Engineer: What surface of the target does the binder cover?

Analyst: The target is a GIY-YIG nuclease family protein from Flavobacteriaceae. The covered patch runs from a strand across a helix to the following loop, and mixes charged and polar side chains with exposed leucine and isoleucine. Every structure here is a model of target and binder together, and every binding outcome is predicted from such models rather than measured.

Engineer: The target sequence is: MHFVYIIHSTIDGSYYIGESSNVSQRLLLHNSKELNIGKSRLKMPWELFFVLETENRTVALKIEMHIKRMKSRKYIQDLKKYPEIGQKLLKKYS

The starting design, a 71-residue minibinder, is: MSPEERKFASQISLGKALLRLIEENGGGKVTDKELRKLIEEEVKNFSGIDDDFLDFIHEELSDYIEMLRNQ

What happens with D52V+D63W, both in the binder's third helix?

Analyst: This mutant is computed to be strongly unfavorable. In the start, binder Asp52 hydrogen-bonds to target Ser20 and Ser21 and forms a salt bridge with Arg26, while binder Asp63 rests against target Lys39. The mutant has no reliable placement on the target. Losing the carboxylates is a plausible cause, but the pair does not show which replacement matters more.

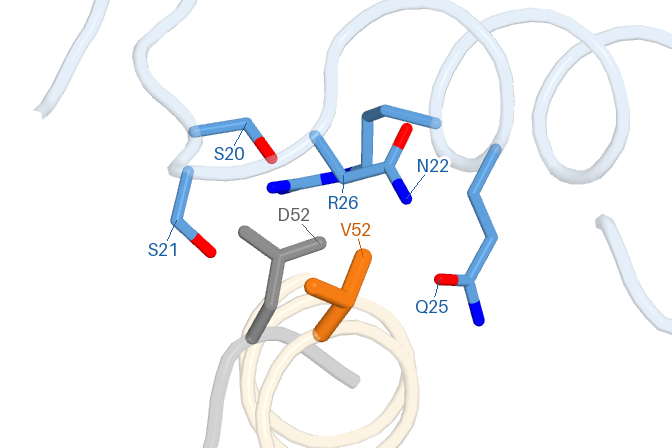
D52V near target Ser20, Ser21 and Arg26, with the old side chain gray, the new one orange and target residues blue. Only one of the repeated predictions is pictured each time, with dashes for its possible hydrogen bonds; a bond that most other predictions lack is treated as absent in the text.

Engineer: And D55Q, in the same helix?

Analyst: It comes out neutral, so the start remains the best design so far. Binder Asp55 pairs with target Arg57 but lies near the like-charged Glu19. Glutamine hydrogen-bonds to that arginine and lies against it. Giving up both an attraction and a repulsion may roughly balance out.

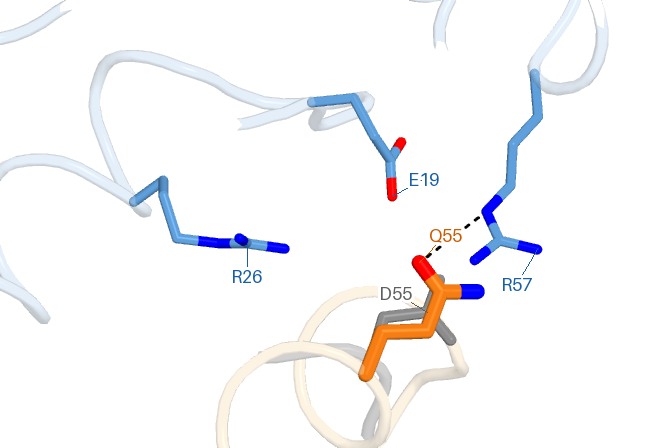
D55Q beside target Glu19, Arg26 and Arg57.

Engineer: What about S13E+N25K, in the first helix?

Analyst: Predicted binding is essentially unchanged, and neither replacement is kept. Neither binder position has a steady contact with the target before or after, so the new charges are probably too distant to matter.

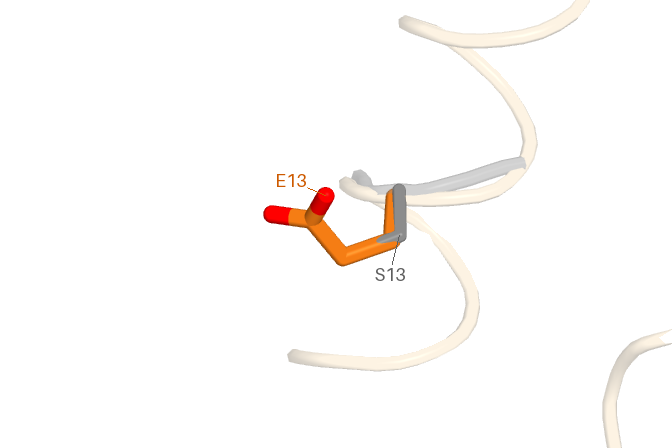
S13E, with no target residue near enough to draw.

Engineer: How does I12V+F56D fare, spanning the first and third helices?

Analyst: It is computed to be very unfavorable. Binder Ile12 normally lies against target Glu34 and Leu35, and binder Phe56 against target Arg26, Leu29 and His30. No convincing bound arrangement emerges for the mutant. Valine shortens one nonpolar side chain and aspartate puts a charge in place of the other, so either could contribute.

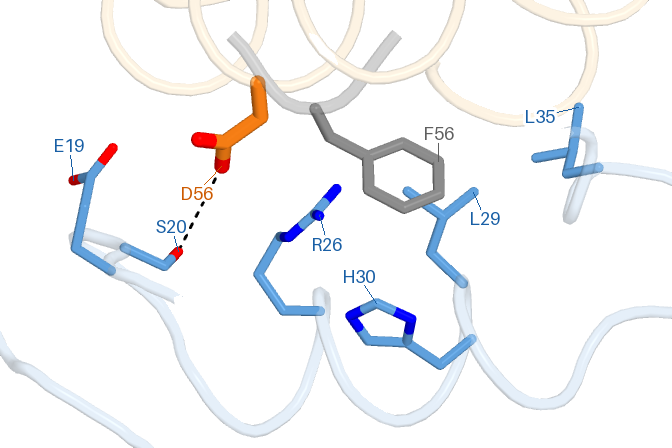
F56D among target Arg26, Leu29, His30 and Leu35.

Engineer: What does F56Q do by itself?

Analyst: That mutant is also computed to be highly unfavorable, and its position on the target is uncertain. Glutamine is uncharged, so the damage at this position does not require a new charge. The likely loss is the broad aromatic face that covers the target helix around Leu29.

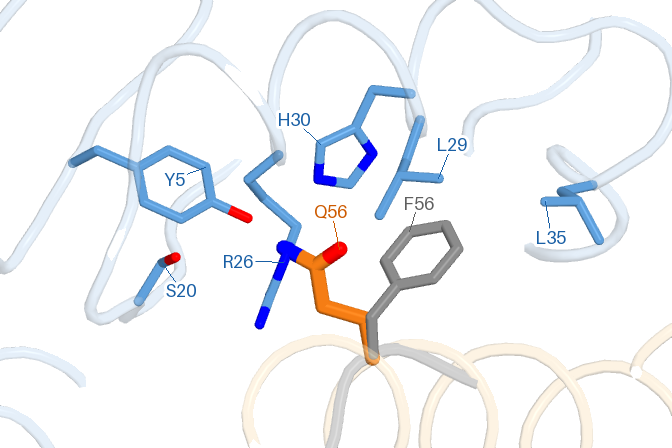
F56Q laid onto the earlier design's pose, near target Arg26, Leu29 and His30.

Engineer: And D52Q on its own?

Analyst: The computed effect is unfavorable. Binder Gln52 still touches target Ser20 and hydrogen-bonds to Ser21, but the salt bridge and backbone hydrogen bond to target Arg26 disappear, as does the hydrogen bond to Ser20. Binder Glu59 also loses its pairing with target Lys68. A short, negative side chain seems to suit this serine and arginine cluster better than a longer amide.

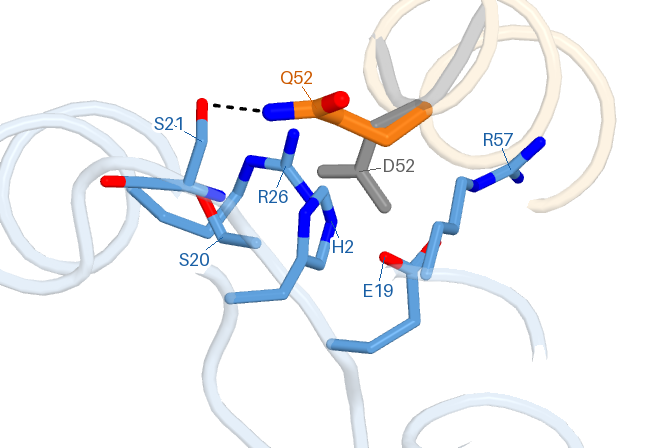
D52Q near target Ser20, Ser21 and Arg26, with the old binder laid onto the new pose.

Engineer: What about G15Q, in the first helix?

Analyst: It is computed to be favorable and becomes the best design so far. Binder Gly15 only grazes target Leu35, whereas glutamine hydrogen-bonds to that residue's backbone and lies against target Ile37. Other contacts shift too: binder Asp52 gains a hydrogen bond to target Gln25, and binder Glu59 switches from target Lys68 to Arg26. Reaching the target loop probably helps, and glutamine also generally supports a helix better than glycine.

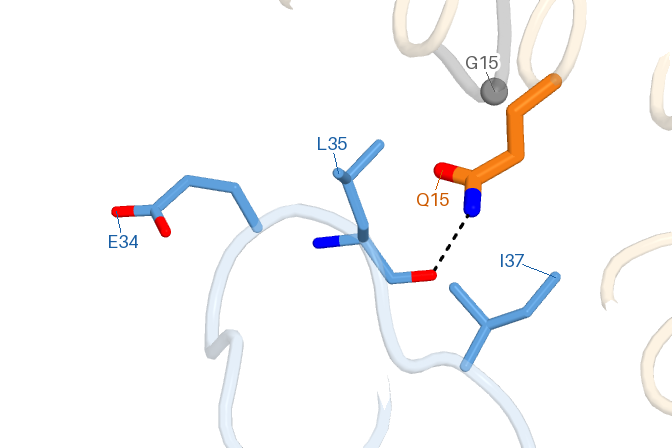
G15Q beside target Glu34, Leu35 and Ile37.

Engineer: With Gln15 in place, what does M67E do near the binder's C-terminus?

Analyst: This replacement is computed to be favorable, and it is carried forward with G15Q. Neither methionine nor glutamate holds a steady target contact in this comparison, so the contacts do not explain the gain.

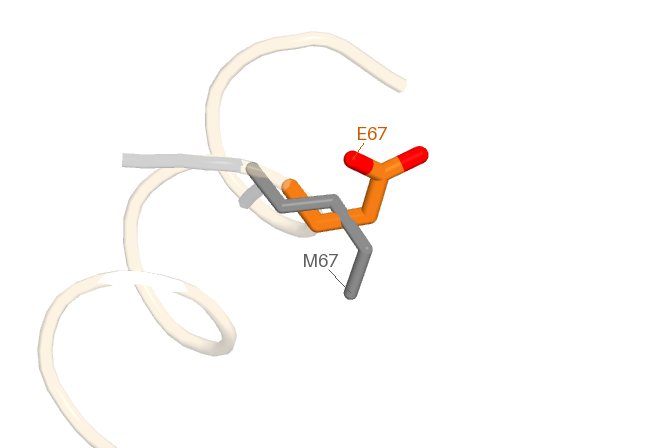
M67E, with no target residue close enough to show.

Engineer: How about D50T, in the loop before the third helix?

Analyst: The prediction is neutral, and aspartate stays. Binder Asp50 hydrogen-bonds to target Gln25. Threonine does not, and binder Asp52 loses its bond to the same glutamine. Those bonds seem to add little, perhaps because water can satisfy the same groups.

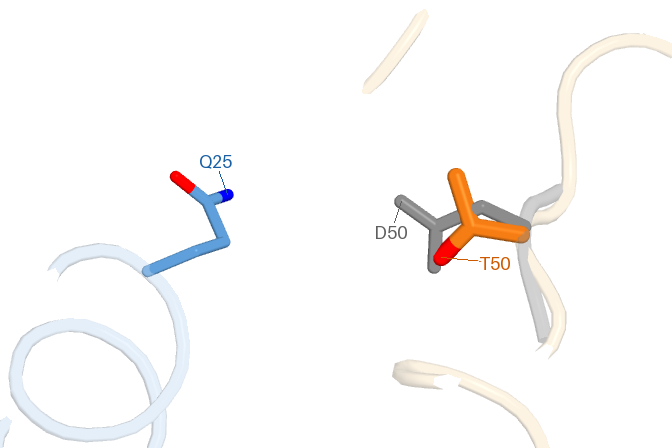
D50T next to target Gln25.

Engineer: What comes of I12P, in the first helix?

Analyst: The mutant is computed to be strongly unfavorable. Binder Ile12 touches target Glu34 and Leu35, while proline keeps only Leu35, and neighboring binder Gln11 loses its contact with that leucine. Proline lacks the backbone NH needed for helical hydrogen bonding, so it may distort the stretch facing the target loop.

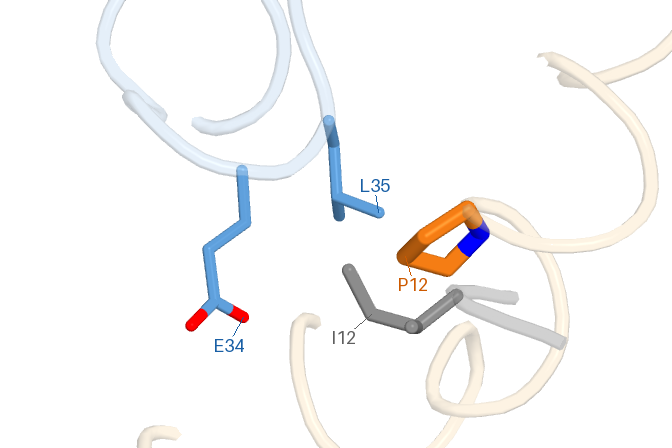
I12P beside target Glu34 and Leu35.

Engineer: And Q11V, one position earlier?

Analyst: Here the computed result is very unfavorable. Binder Gln11 rests on target Leu35, and with valine the binder cannot be placed with confidence. Valine is more hydrophobic, but it is also shorter and branched near the backbone, so it may reach the leucine poorly or weaken the helix.

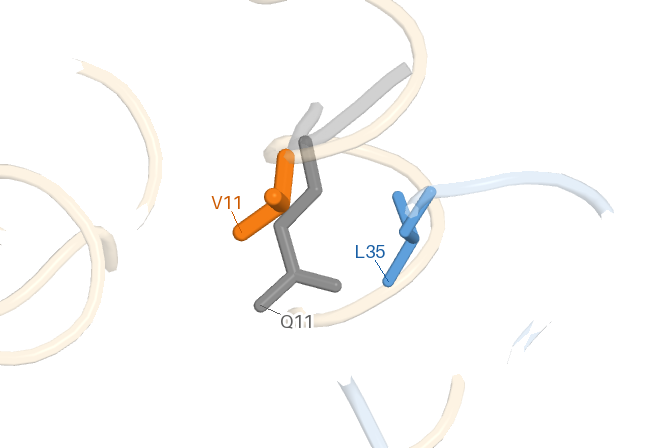
Q11V next to target Leu35.

Engineer: What does L19I do, farther along that helix?

Analyst: It makes no appreciable difference to predicted binding, so leucine is retained. Both side chains lie against target Ile37. They have the same size and similar hydrophobicity, and this contact appears to accept either branching pattern.

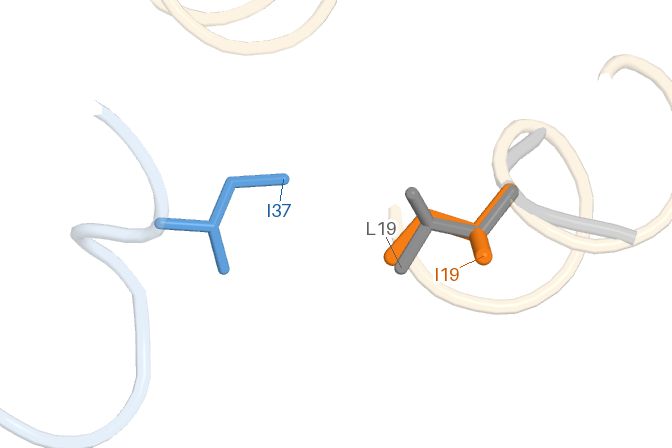
L19I next to target Ile37.

Engineer: How does E60Y fare, in the third helix?

Analyst: It is computed to be highly unfavorable. Binder Glu60 lies along target Asn36, Ile37 and Gly38, hydrogen-bonding to the backbone of the latter two. Tyrosine still touches Ile37 and Gly38 but makes neither bond. Binder Gln15 also loses contact with target Ile37, and binder Asp63 loses its hydrogen bond to target Lys39. Those wider losses suggest that the bulky ring disturbs the fit against the loop.

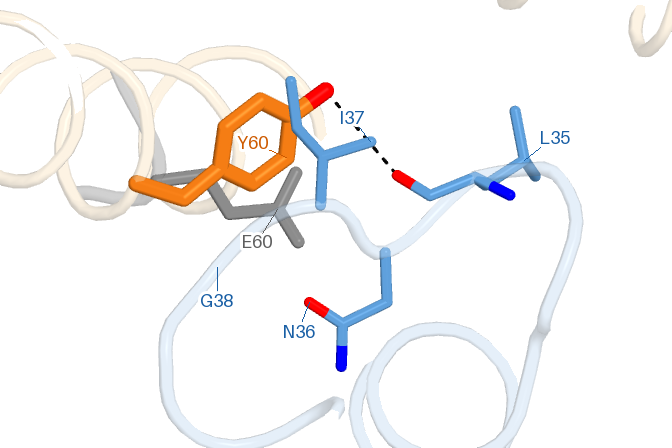
E60Y along target Leu35, Asn36, Ile37 and Gly38.

Engineer: And D63A, a turn farther on?

Analyst: This mutant is computed to be unfavorable. Binder Asp63 touches target Lys39 and hydrogen-bonds to its backbone, whereas alanine makes no lasting contact. A methyl group cannot accept a hydrogen bond, which probably leaves this end of the helix less well anchored.

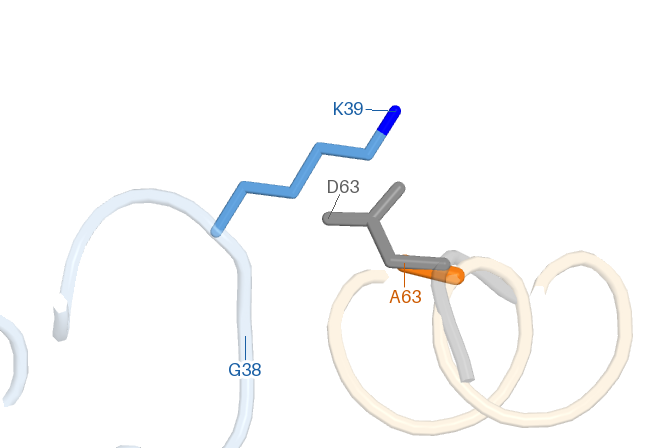
D63A beside target Gly38 and Lys39.

Engineer: What about F8Y+F53L, in the first and third helices?

Analyst: Together they are computed to be strongly unfavorable. Binder Phe8 covers target Glu34 and Leu35, but tyrosine retains only Leu35. Binder Phe53 lies against target Leu29 and Leu35, but leucine merely brushes Leu29. Thinner coverage of the target's leucines may explain the result, although neither replacement can be blamed separately.

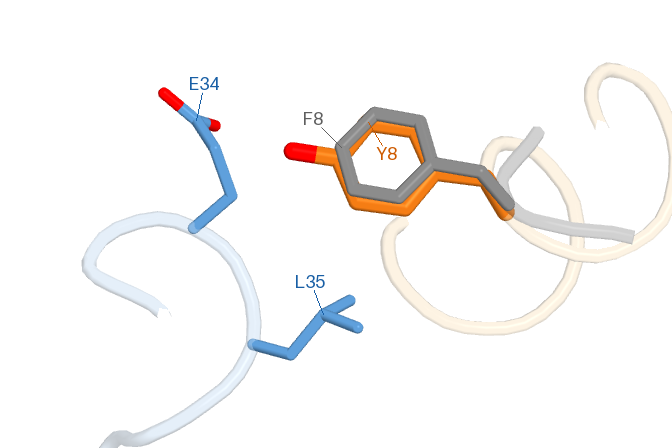
F8Y beside target Glu34 and Leu35.

Engineer: What happens with F56E?

Analyst: The computed outcome is very unfavorable. In the best design so far, binder Phe56 sits against target Arg26, Leu29 and Asn36, and glutamate yields no dependable complex. An acid near an arginine might look attractive, but glutamate fares like glutamine and like the aspartate-containing double mutant. All are consistent with a need for a large nonpolar surface here.

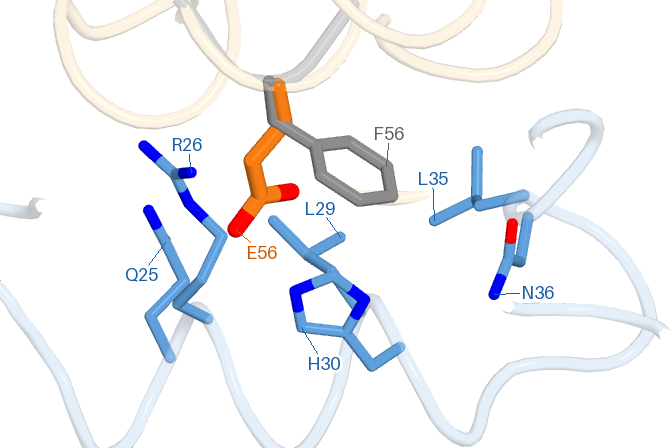
F56E laid onto the earlier design's pose, near target Arg26, Leu29 and Asn36.

Engineer: And A17S+E60T, in the first and third helices?

Analyst: The pair is computed to be favorable, and both replacements are kept. Binder position 17 has no steady target contact either way. Binder Thr60 stays against target Ile37 and Gly38 without glutamate's backbone hydrogen bonds, and binder Tyr64 now reaches target Ile37. Those bonds therefore seem dispensable, and a compact residue may fit where tyrosine at position 60 does not. Still, neither replacement appears alone, so the credit belongs to the pair.

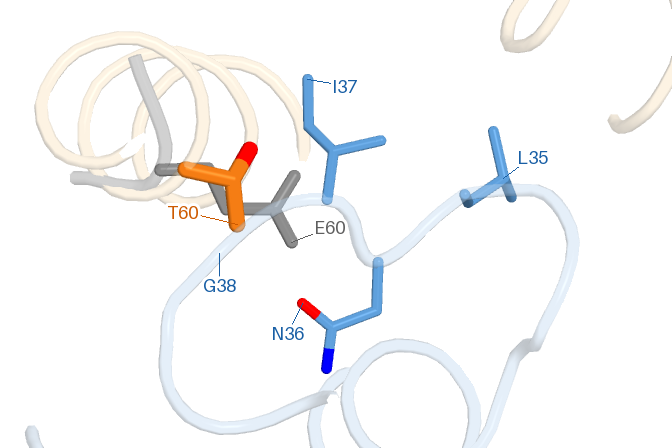
E60T along target Leu35, Asn36, Ile37 and Gly38.

Engineer: Which design is best overall?

Analyst: It carries G15Q+A17S+E60T+M67E and is computed to be far more favorable than the start. Its sequence is: MSPEERKFASQISLQKSLLRLIEENGGGKVTDKELRKLIEEEVKNFSGIDDDFLDFIHETLSDYIEELRNQ

Its interface is predicted with confidence. In this model binder Glu66 forms a salt bridge with target Lys39, and binder Glu67 with target Arg41. The latter offers a possible reason for the benefit of M67E, though it is not evident when that replacement first enters.

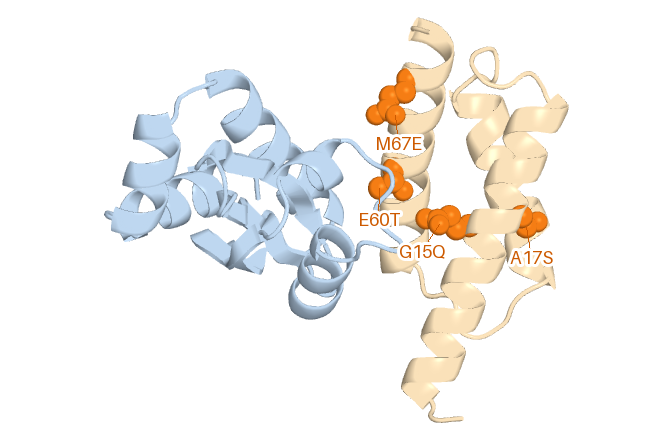
The whole final complex, with the target pale blue, the binder pale orange and side chains that differ from the start as orange spheres.

Engineer: So what does this target want from a binder?

Analyst: The predictions favor a nonpolar center, with binder Phe56 and Phe53 over target Leu29, and binder Phe8, Ile12 and the long side chain of Gln11 around target Leu35. Along the target loop, they favor binder Gln15 bonding to the backbone, leucine or isoleucine at binder position 19, and Tyr64 against target Ile37. A compact binder Thr60 suits that loop, at least alongside Ser17.

At the edges they favor acids: binder Asp52 for target Ser20 and Arg26, binder Asp63 for target Lys39, and glutamate at binder position 67. Binder positions 13, 25, 50 and 55 tolerate the replacements described. The predictions argue against polar residues at position 56, removing the carboxylate at 52 or 63, a bulky ring at 60, proline at 12, valine at 11, and the combination F8Y+F53L.